Designing a minibinder against phage baseplate assembly protein V

The target was phage baseplate assembly protein V from Tumebacillus, possibly just one domain of it.

Target sequence: MVITNLLRAGIVSAVIPERCAVVVAFNDKDNLVSRELPVLVPKTLRAKYFRLPDVDESVLCAFLGNGIETGFCLGAFYTAVDLPPTDSMDVQGVWFDDGSFCVYEVASGMMTVFAKGDIVLRSESGSVVVQGDLRVTGQIYGAGYA

The site was a largely hydrophobic stretch of strands, including target L7, L60, F72 and L74, bordered by loops bearing I3, L40 and F77. The binder, 68 residues long, met it with two helices, a connecting loop and two strands.

Starting design: SIVRYTKKELREILNQQAREEFRQMGADPDQALRQIAPGIELFLRIMAALQNGDDDDDDDDAIIRVDV

Here is the predicted structure of the unmutated complex.
């Protein structure tokens, strides 16, 4: 007998940030809604990841039993109406809804950070070290040069 | 009833099921599977560990029992 229901794709209906979990609606014939499903992350000790799907995202879920009561959200995926930000294997990165992005171009080796707002580099007890030329087109403010 | 699969067999079944779910949702099945396959693999490791203990969670020949 073939397993048919361990995996289900659905649409995120609620996000529970404090538990890194989502509630998912399955718009198949039954219109089922899951319990809170934890979103899988690569690790949780000494480094933490926090990047949850939003409401209305398409996600795939996996269930431990013969129902939708205990399981996980495995992650989101692109569709015909929610397209990836690029079709090129030359580009790797993260794109944000406001047009900000952090990308790496494989062929050229160029790394770009573009922010619609501020970019903040903060070292609490050390320094920010630039090895190479620094080119600035705007004003530089600081206590002085040492 | 209980059906027994190797982890390898179950992976192939789940990958095919995922492709069908992606297609029904209007996604490119192969593109979406490439993005989610690490999660499917982690899920399989969790299932194996729960049934057989942590020593078998990396073993492609480990048996996973599914109640169908």
């Amino acid at each position: 007998m073939v397993i048919t229901n361990l995996l289900r794709a659905g649409i995120v209906s609620a996000v529970i940030p404090e538990r890194c979990a989502v509630v998912v609606a399955f718009n198949d014939k039954d219109n089922l809604v899951s319990r809170e499903l934890p979103v899988l992350v690569p690790k949780t000790l000494r480094a933490k990841y926090f990047r949850l799907p939003d409401v209305d995202e398409s996600v795939l879920c996996a269930f431990l039993g013969n129902g939708i009561e205990t399981g996980f959200c495995l992650g989101a995926f692109y569709t015909a109406v929610d397209l990836p930000p690029t079709d090129s294997m030359d580009v790797q990165g993260v794109w944000f809804d406001d047009g900000s992005f952090c990308v790496y171009e494989v062929a050229s080796g160029m790394m770009t950070v573009f922010a619609k707002g501020d970019i903040v580099l903060r070292s609490e007890s050390g320094s920010v070290v630039v090895q190479g030329d620094l080119r600035v087109t705007g004003q530089i403010y600081g206590a002085g040069y040492a | 009833s209980i059906v027994r699969y190797t982890k390898k067999e179950l992976r192939e079944i789940l990958n095919q099921q995922a492709r069908e779910e992606f297609r029904q949702m209007g996604a490119d099945p192969d593109q979406a599977l490439r993005q989610i396959a690490p999660g499917i693999e982690l899920f399989l490791r969790i299932m194996a560990a729960l049934q057989n203990g942590d020593d078998d969670d990396d073993d492609d020949d480990a048996i996973i029992r599914v109640d169908v």

Every structure and every verdict on binding here came from computation, not measurement. Each mutant was made from the best design so far and compared with it, and substitutions always refer to the binder.

1. We began with G26L+A32V+L42R. G26 had a backbone hydrogen bond with target A80, A32 lay against target F77, and L42 against target L40. The predicted outcome was a large loss of binding. No reliable pose emerged. All three side chains grew, so crowding was plausible, but none could be singled out.

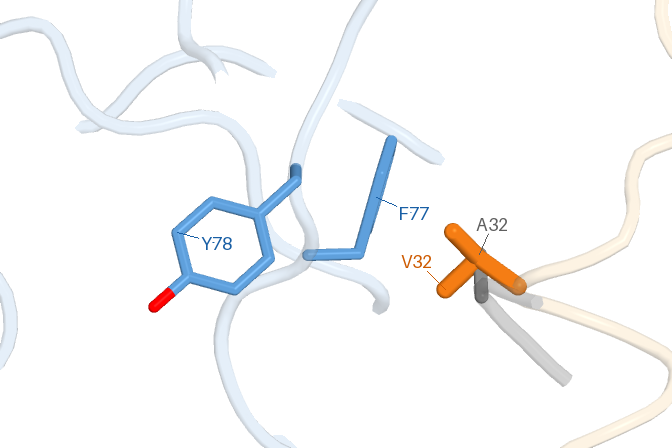
A32V near target F77 and Y78, with the old side chain in gray, the new in orange and target residues in blue. In every panel, a dashed line is a polar contact in that particular model; some don't hold up in repeat predictions, and the text doesn't count them.

2. A27L enlarged a loop alanine resting on target F77 and T79. For this mutant, predicted affinity fell. Its placement became uncertain, suggesting that the loop sat too close to the target to accommodate leucine.

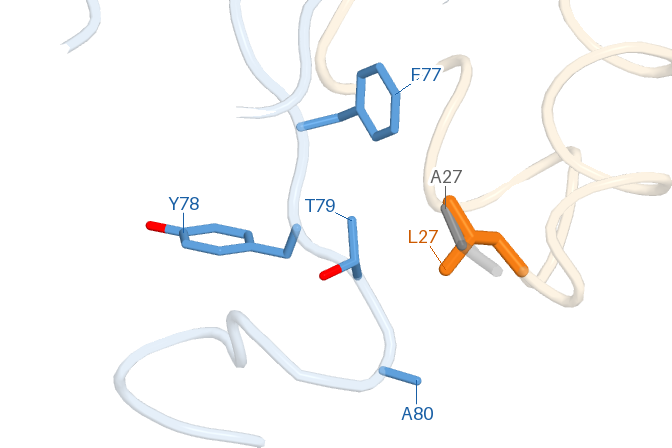
A27L with target F77, Y78, T79 and A80.

3. Next came D67G, at a second-strand aspartate that grazed target N66. The modelled hold was neither tighter nor looser. Glycine kept the same faint contact, so the carboxylate probably contributed little.

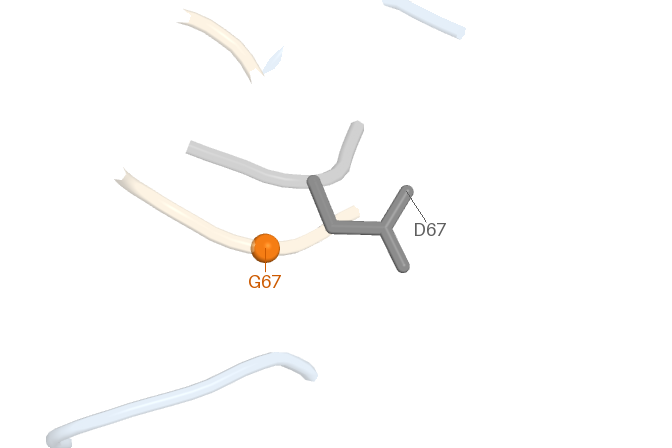
D67G, with no target residue near enough to draw.

4. A18E changed a first-helix alanine lightly touching target L7 and L60. The computed result was a severe loss of binding. The binder had no dependable pose, perhaps because a larger, charged group was forced between leucines that could not compensate for its lost water.

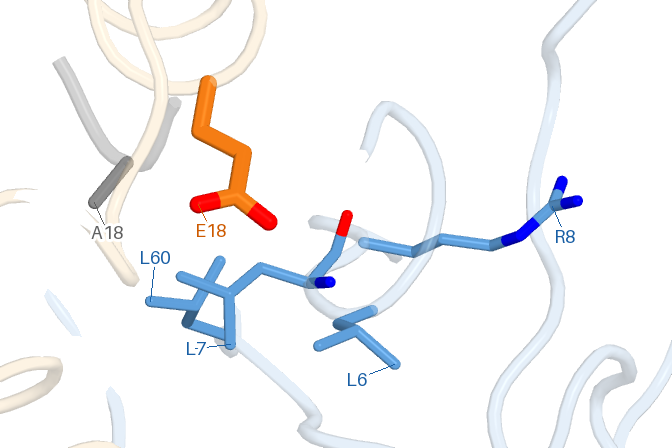
A18E, laid onto the earlier design's pose, with target L6, L7, R8 and L60.

5. Y5F removed the hydroxyl from a first-strand tyrosine that leaned on target I3 and hydrogen-bonded to the target's M1 backbone. Predicted affinity stayed level. The ring still met I3, and the lost bond was apparently dispensable.

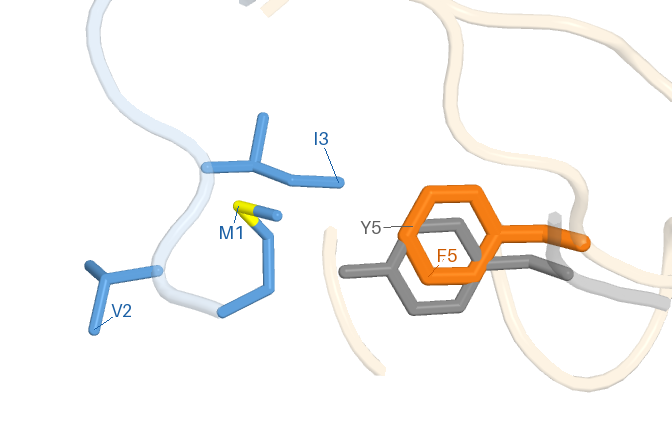
Y5F beside target M1, V2 and I3.

6. I46L altered a second-helix residue lying against target F72. The expected grip was essentially unchanged. Leucine kept that contact, although binder L42 lost its packing with target L40. Either hydrophobic shape seemed to suit the aromatic ring.

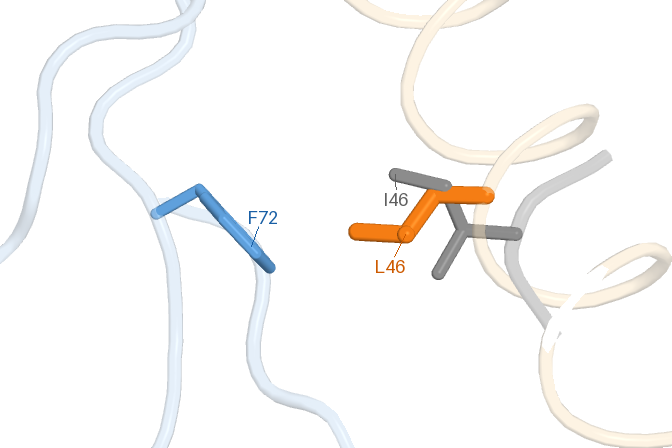
I46L next to target F72.

7. V66I lengthened a strand valine touching target I3 and L6. The prediction was no real change in binding. Isoleucine held only I3, while binder F43 picked up target F72, possibly an even trade.

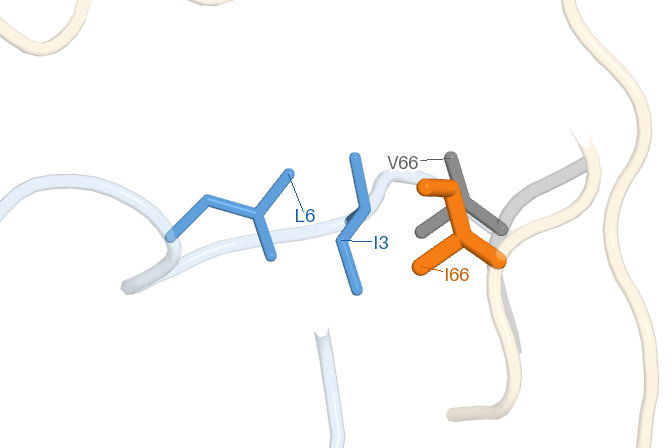
V66I with target I3 and L6.

8. Y5S+Q31E+L50A combined the tyrosine on target M1 and I3, a glutamine brushing target P84, and a leucine against target L64. Computed affinity held steady. S5 and E31 made only glancing contacts and A50 no lasting one, but binder V3 and L10 settled onto target I3, which may have compensated.

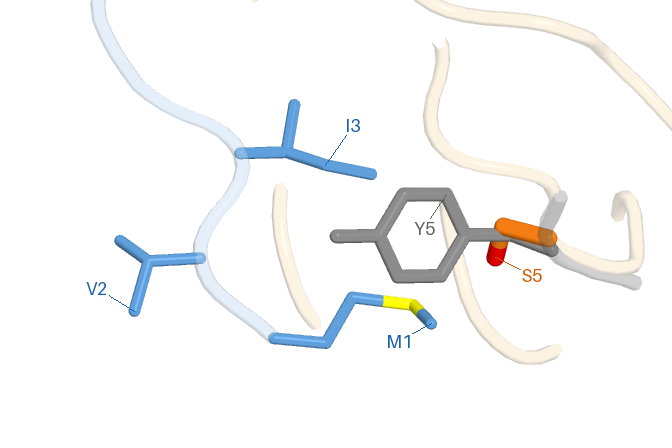
Y5S near target M1, V2 and I3.

9. I36L reshaped a second-helix side chain nestled against target L60, L74 and F77. The modelled hold tightened, and this became the best design so far. Leucine kept L60 and F77 and exchanged L74 for target G75. Binder I40 gained target L7 and L60, while binder E21 lost L60. Moving the branch away from the backbone probably let the helix seat better.

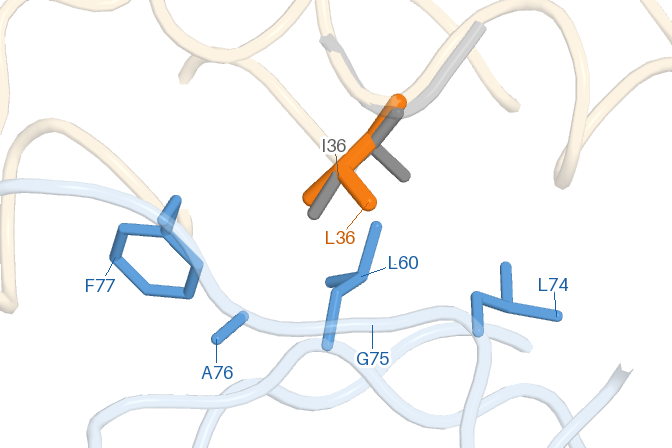
I36L among target L60, L74, G75, A76 and F77.

10. L14F+A27F+L36M changed the residues covering target L6 and L7, F77 and T79, and L60, G75 and F77, respectively. The predicted outcome was a steep loss of binding. No trustworthy pose remained. A27F was a suspect, given the earlier leucine there, but the other substitutions could also have contributed.

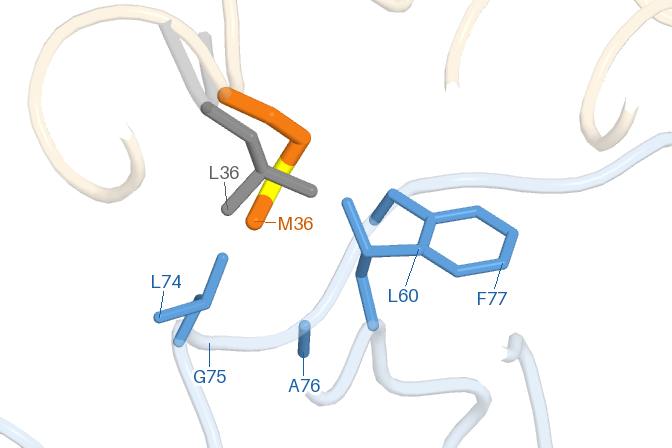
L36M with target L60, L74, G75, A76 and F77.

11. In L10F+L42V+D67A, the original L10 skimmed target L6, L42 rested on target L40, and D67 grazed target N66. Expected affinity stayed about the same. F10 packed against L6, V42 retained L40, and A67 brushed target I3. Binder Q17 added a hydrogen bond to the target's L6 backbone, and binder F43 reached target L7. These extra contacts brought no evident net benefit.

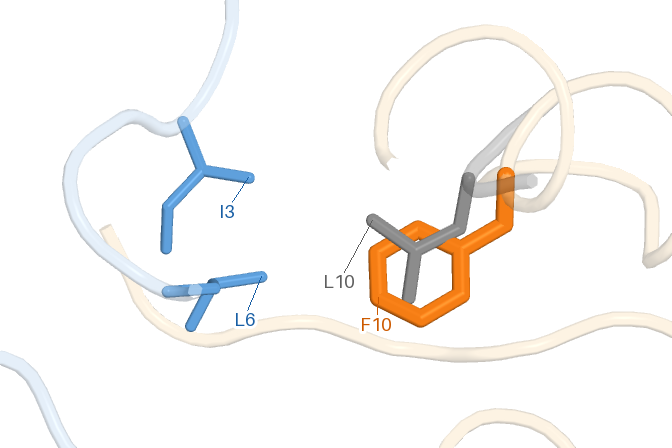
L10F beside target I3 and L6.

12. V3A trimmed a valine just within reach of target V2. The computed hold neither tightened nor loosened. Alanine had no persistent target contact, suggesting that this position was peripheral.

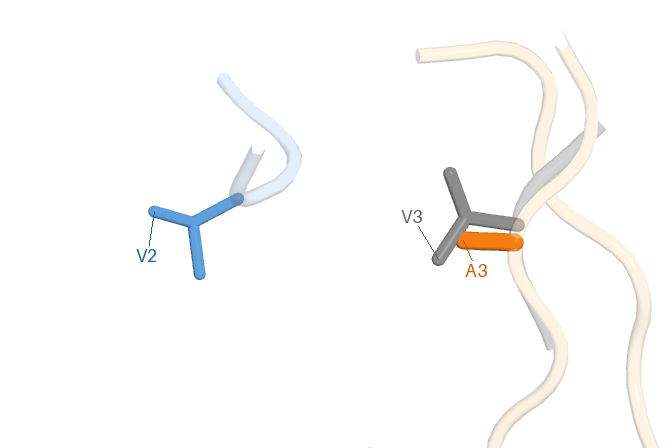
V3A near target V2.

13. E21D shortened a first-helix glutamate that lay along target R8 and hydrogen-bonded to the target's A9 backbone. The predicted result was weaker binding. Aspartate kept the bond and packed against A9 but lost R8, while binder Q17 gained target I3. With the charge unchanged, reach probably mattered, as might aspartate's poorer fit in helices.

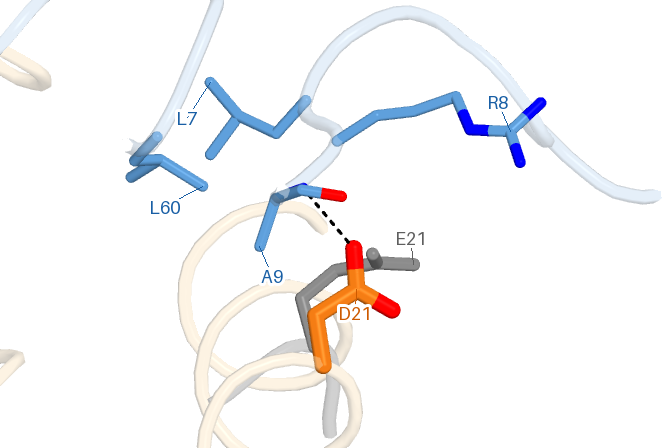
E21D with target L7, R8, A9 and L60.

14. Q16E put a charge on a glutamine with no regular target contact. Modelled affinity remained level. Glutamate also stayed clear of the target, presumably keeping its charge in water.

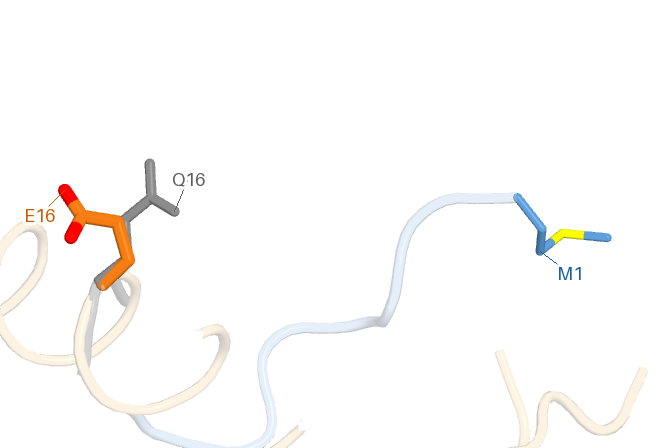
Q16E with target M1.

15. Then came Q24K+G39R+V68Q. Q24 had grazed target D28, G39 had brushed target L40 and L74, and V68 rested on target V2. The predicted grip grew tighter, and this mutant became the best design so far. R39 packed against L74 and hydrogen-bonded to the backbones of both target leucines. Q68 lay on target I3, and K24 had no steady partner. Filling the space beside glycine was an appealing explanation, but no mutant isolated that gain.

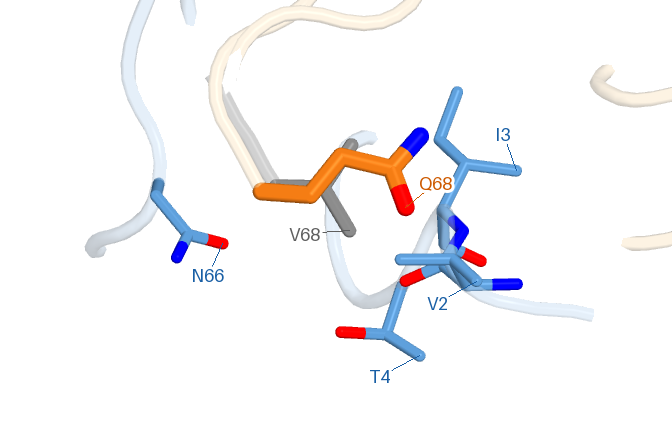
V68Q with target V2, I3, T4 and N66.

16. R39M replaced that arginine, with its backbone bonds to target L40 and L74 and its packing on L74. The computed outcome was no appreciable change in binding, so arginine stayed. Methionine lost the bonds but packed against both leucines. Binder Y5, I13 and Q17 gained contacts near the target's N-terminus, while binder I40 lost target L7. A long side chain seemed to serve here with or without charge.

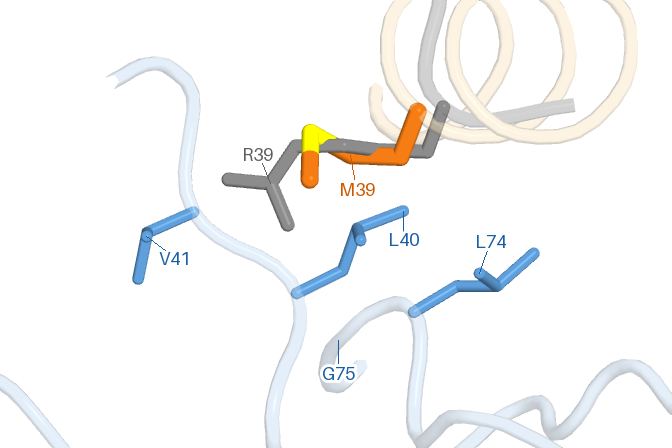
R39M among target L40, V41, L74 and G75.

17. F22Y added a hydroxyl to a first-helix ring set against target L60 and F77. Predicted affinity dropped sharply. Tyrosine kept both partners, the N-terminal contacts seen with R39M reappeared, and binder L50 lost target L64. These shifts hardly explained so large a fall; burying an unpartnered hydroxyl was one possible cause.

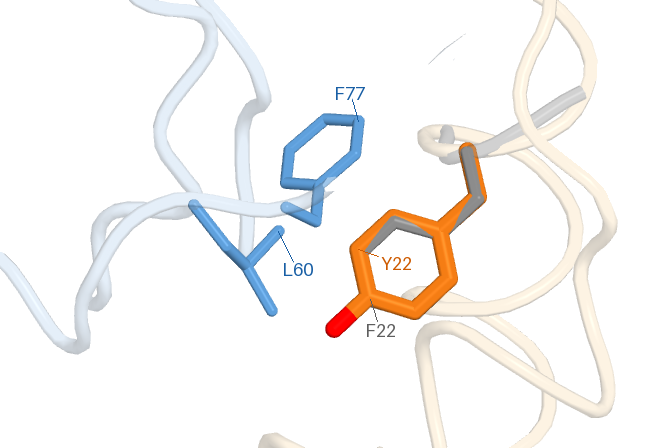
F22Y against target L60 and F77.

18. L42Q made a polar residue of the leucine lying on target L40. The modelled hold was tighter, and the substitution was kept. Glutamine preserved that packing and added a hydrogen bond to the target's V41 backbone. Its amide probably satisfied an exposed backbone group, which neither leucine nor valine could do.

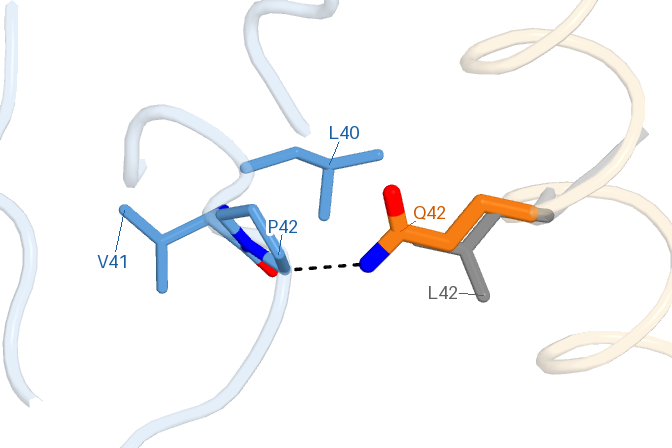
L42Q beside target L40, V41 and P42.

The best design overall carried Q24K+I36L+G39R+L42Q+V68Q. It had a confidently modelled interface and was predicted to bind far better than the starting design.

Final design: SIVRYTKKELREILNQQAREEFRKMGADPDQALRQLAPRIEQFLRIMAALQNGDDDDDDDDAIIRVDQ

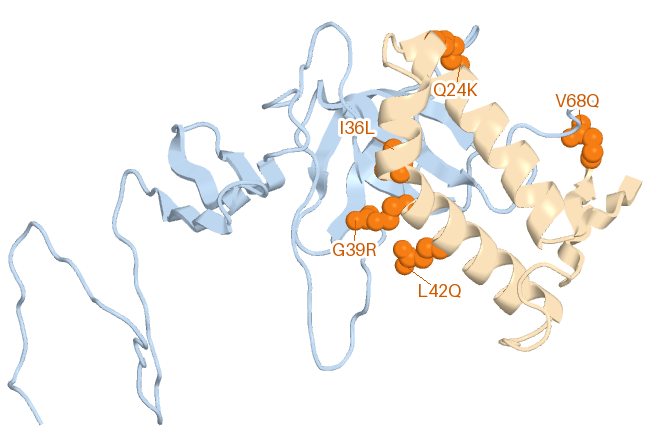
The final complex, with the target in pale blue, the binder in pale orange and side chains differing from the start as orange spheres.

What did this target want? The predictions favored a closely fitted hydrophobic center, with binder F22 and L36 on target L60 and F77. Binder L14, M25 and F43 extended that surface, though none was tested alone, and either isoleucine or leucine at 46 covered target F72. Around the center, they favored side chains long enough to combine packing with bonds to the target's backbone: glutamate at 21 and glutamine at 42. At 39, arginine and methionine did about equally well. Binder positions 3, 5, 16, 66 and 67 tolerated the changes tried.

The predictions argued against a bulky residue at 27, a large charged one at 18, a hydroxyl on the ring at 22 and a shorter acid at 21. Small residues at 26 and 32 remained the cautious choice, since larger ones were tried only in combination.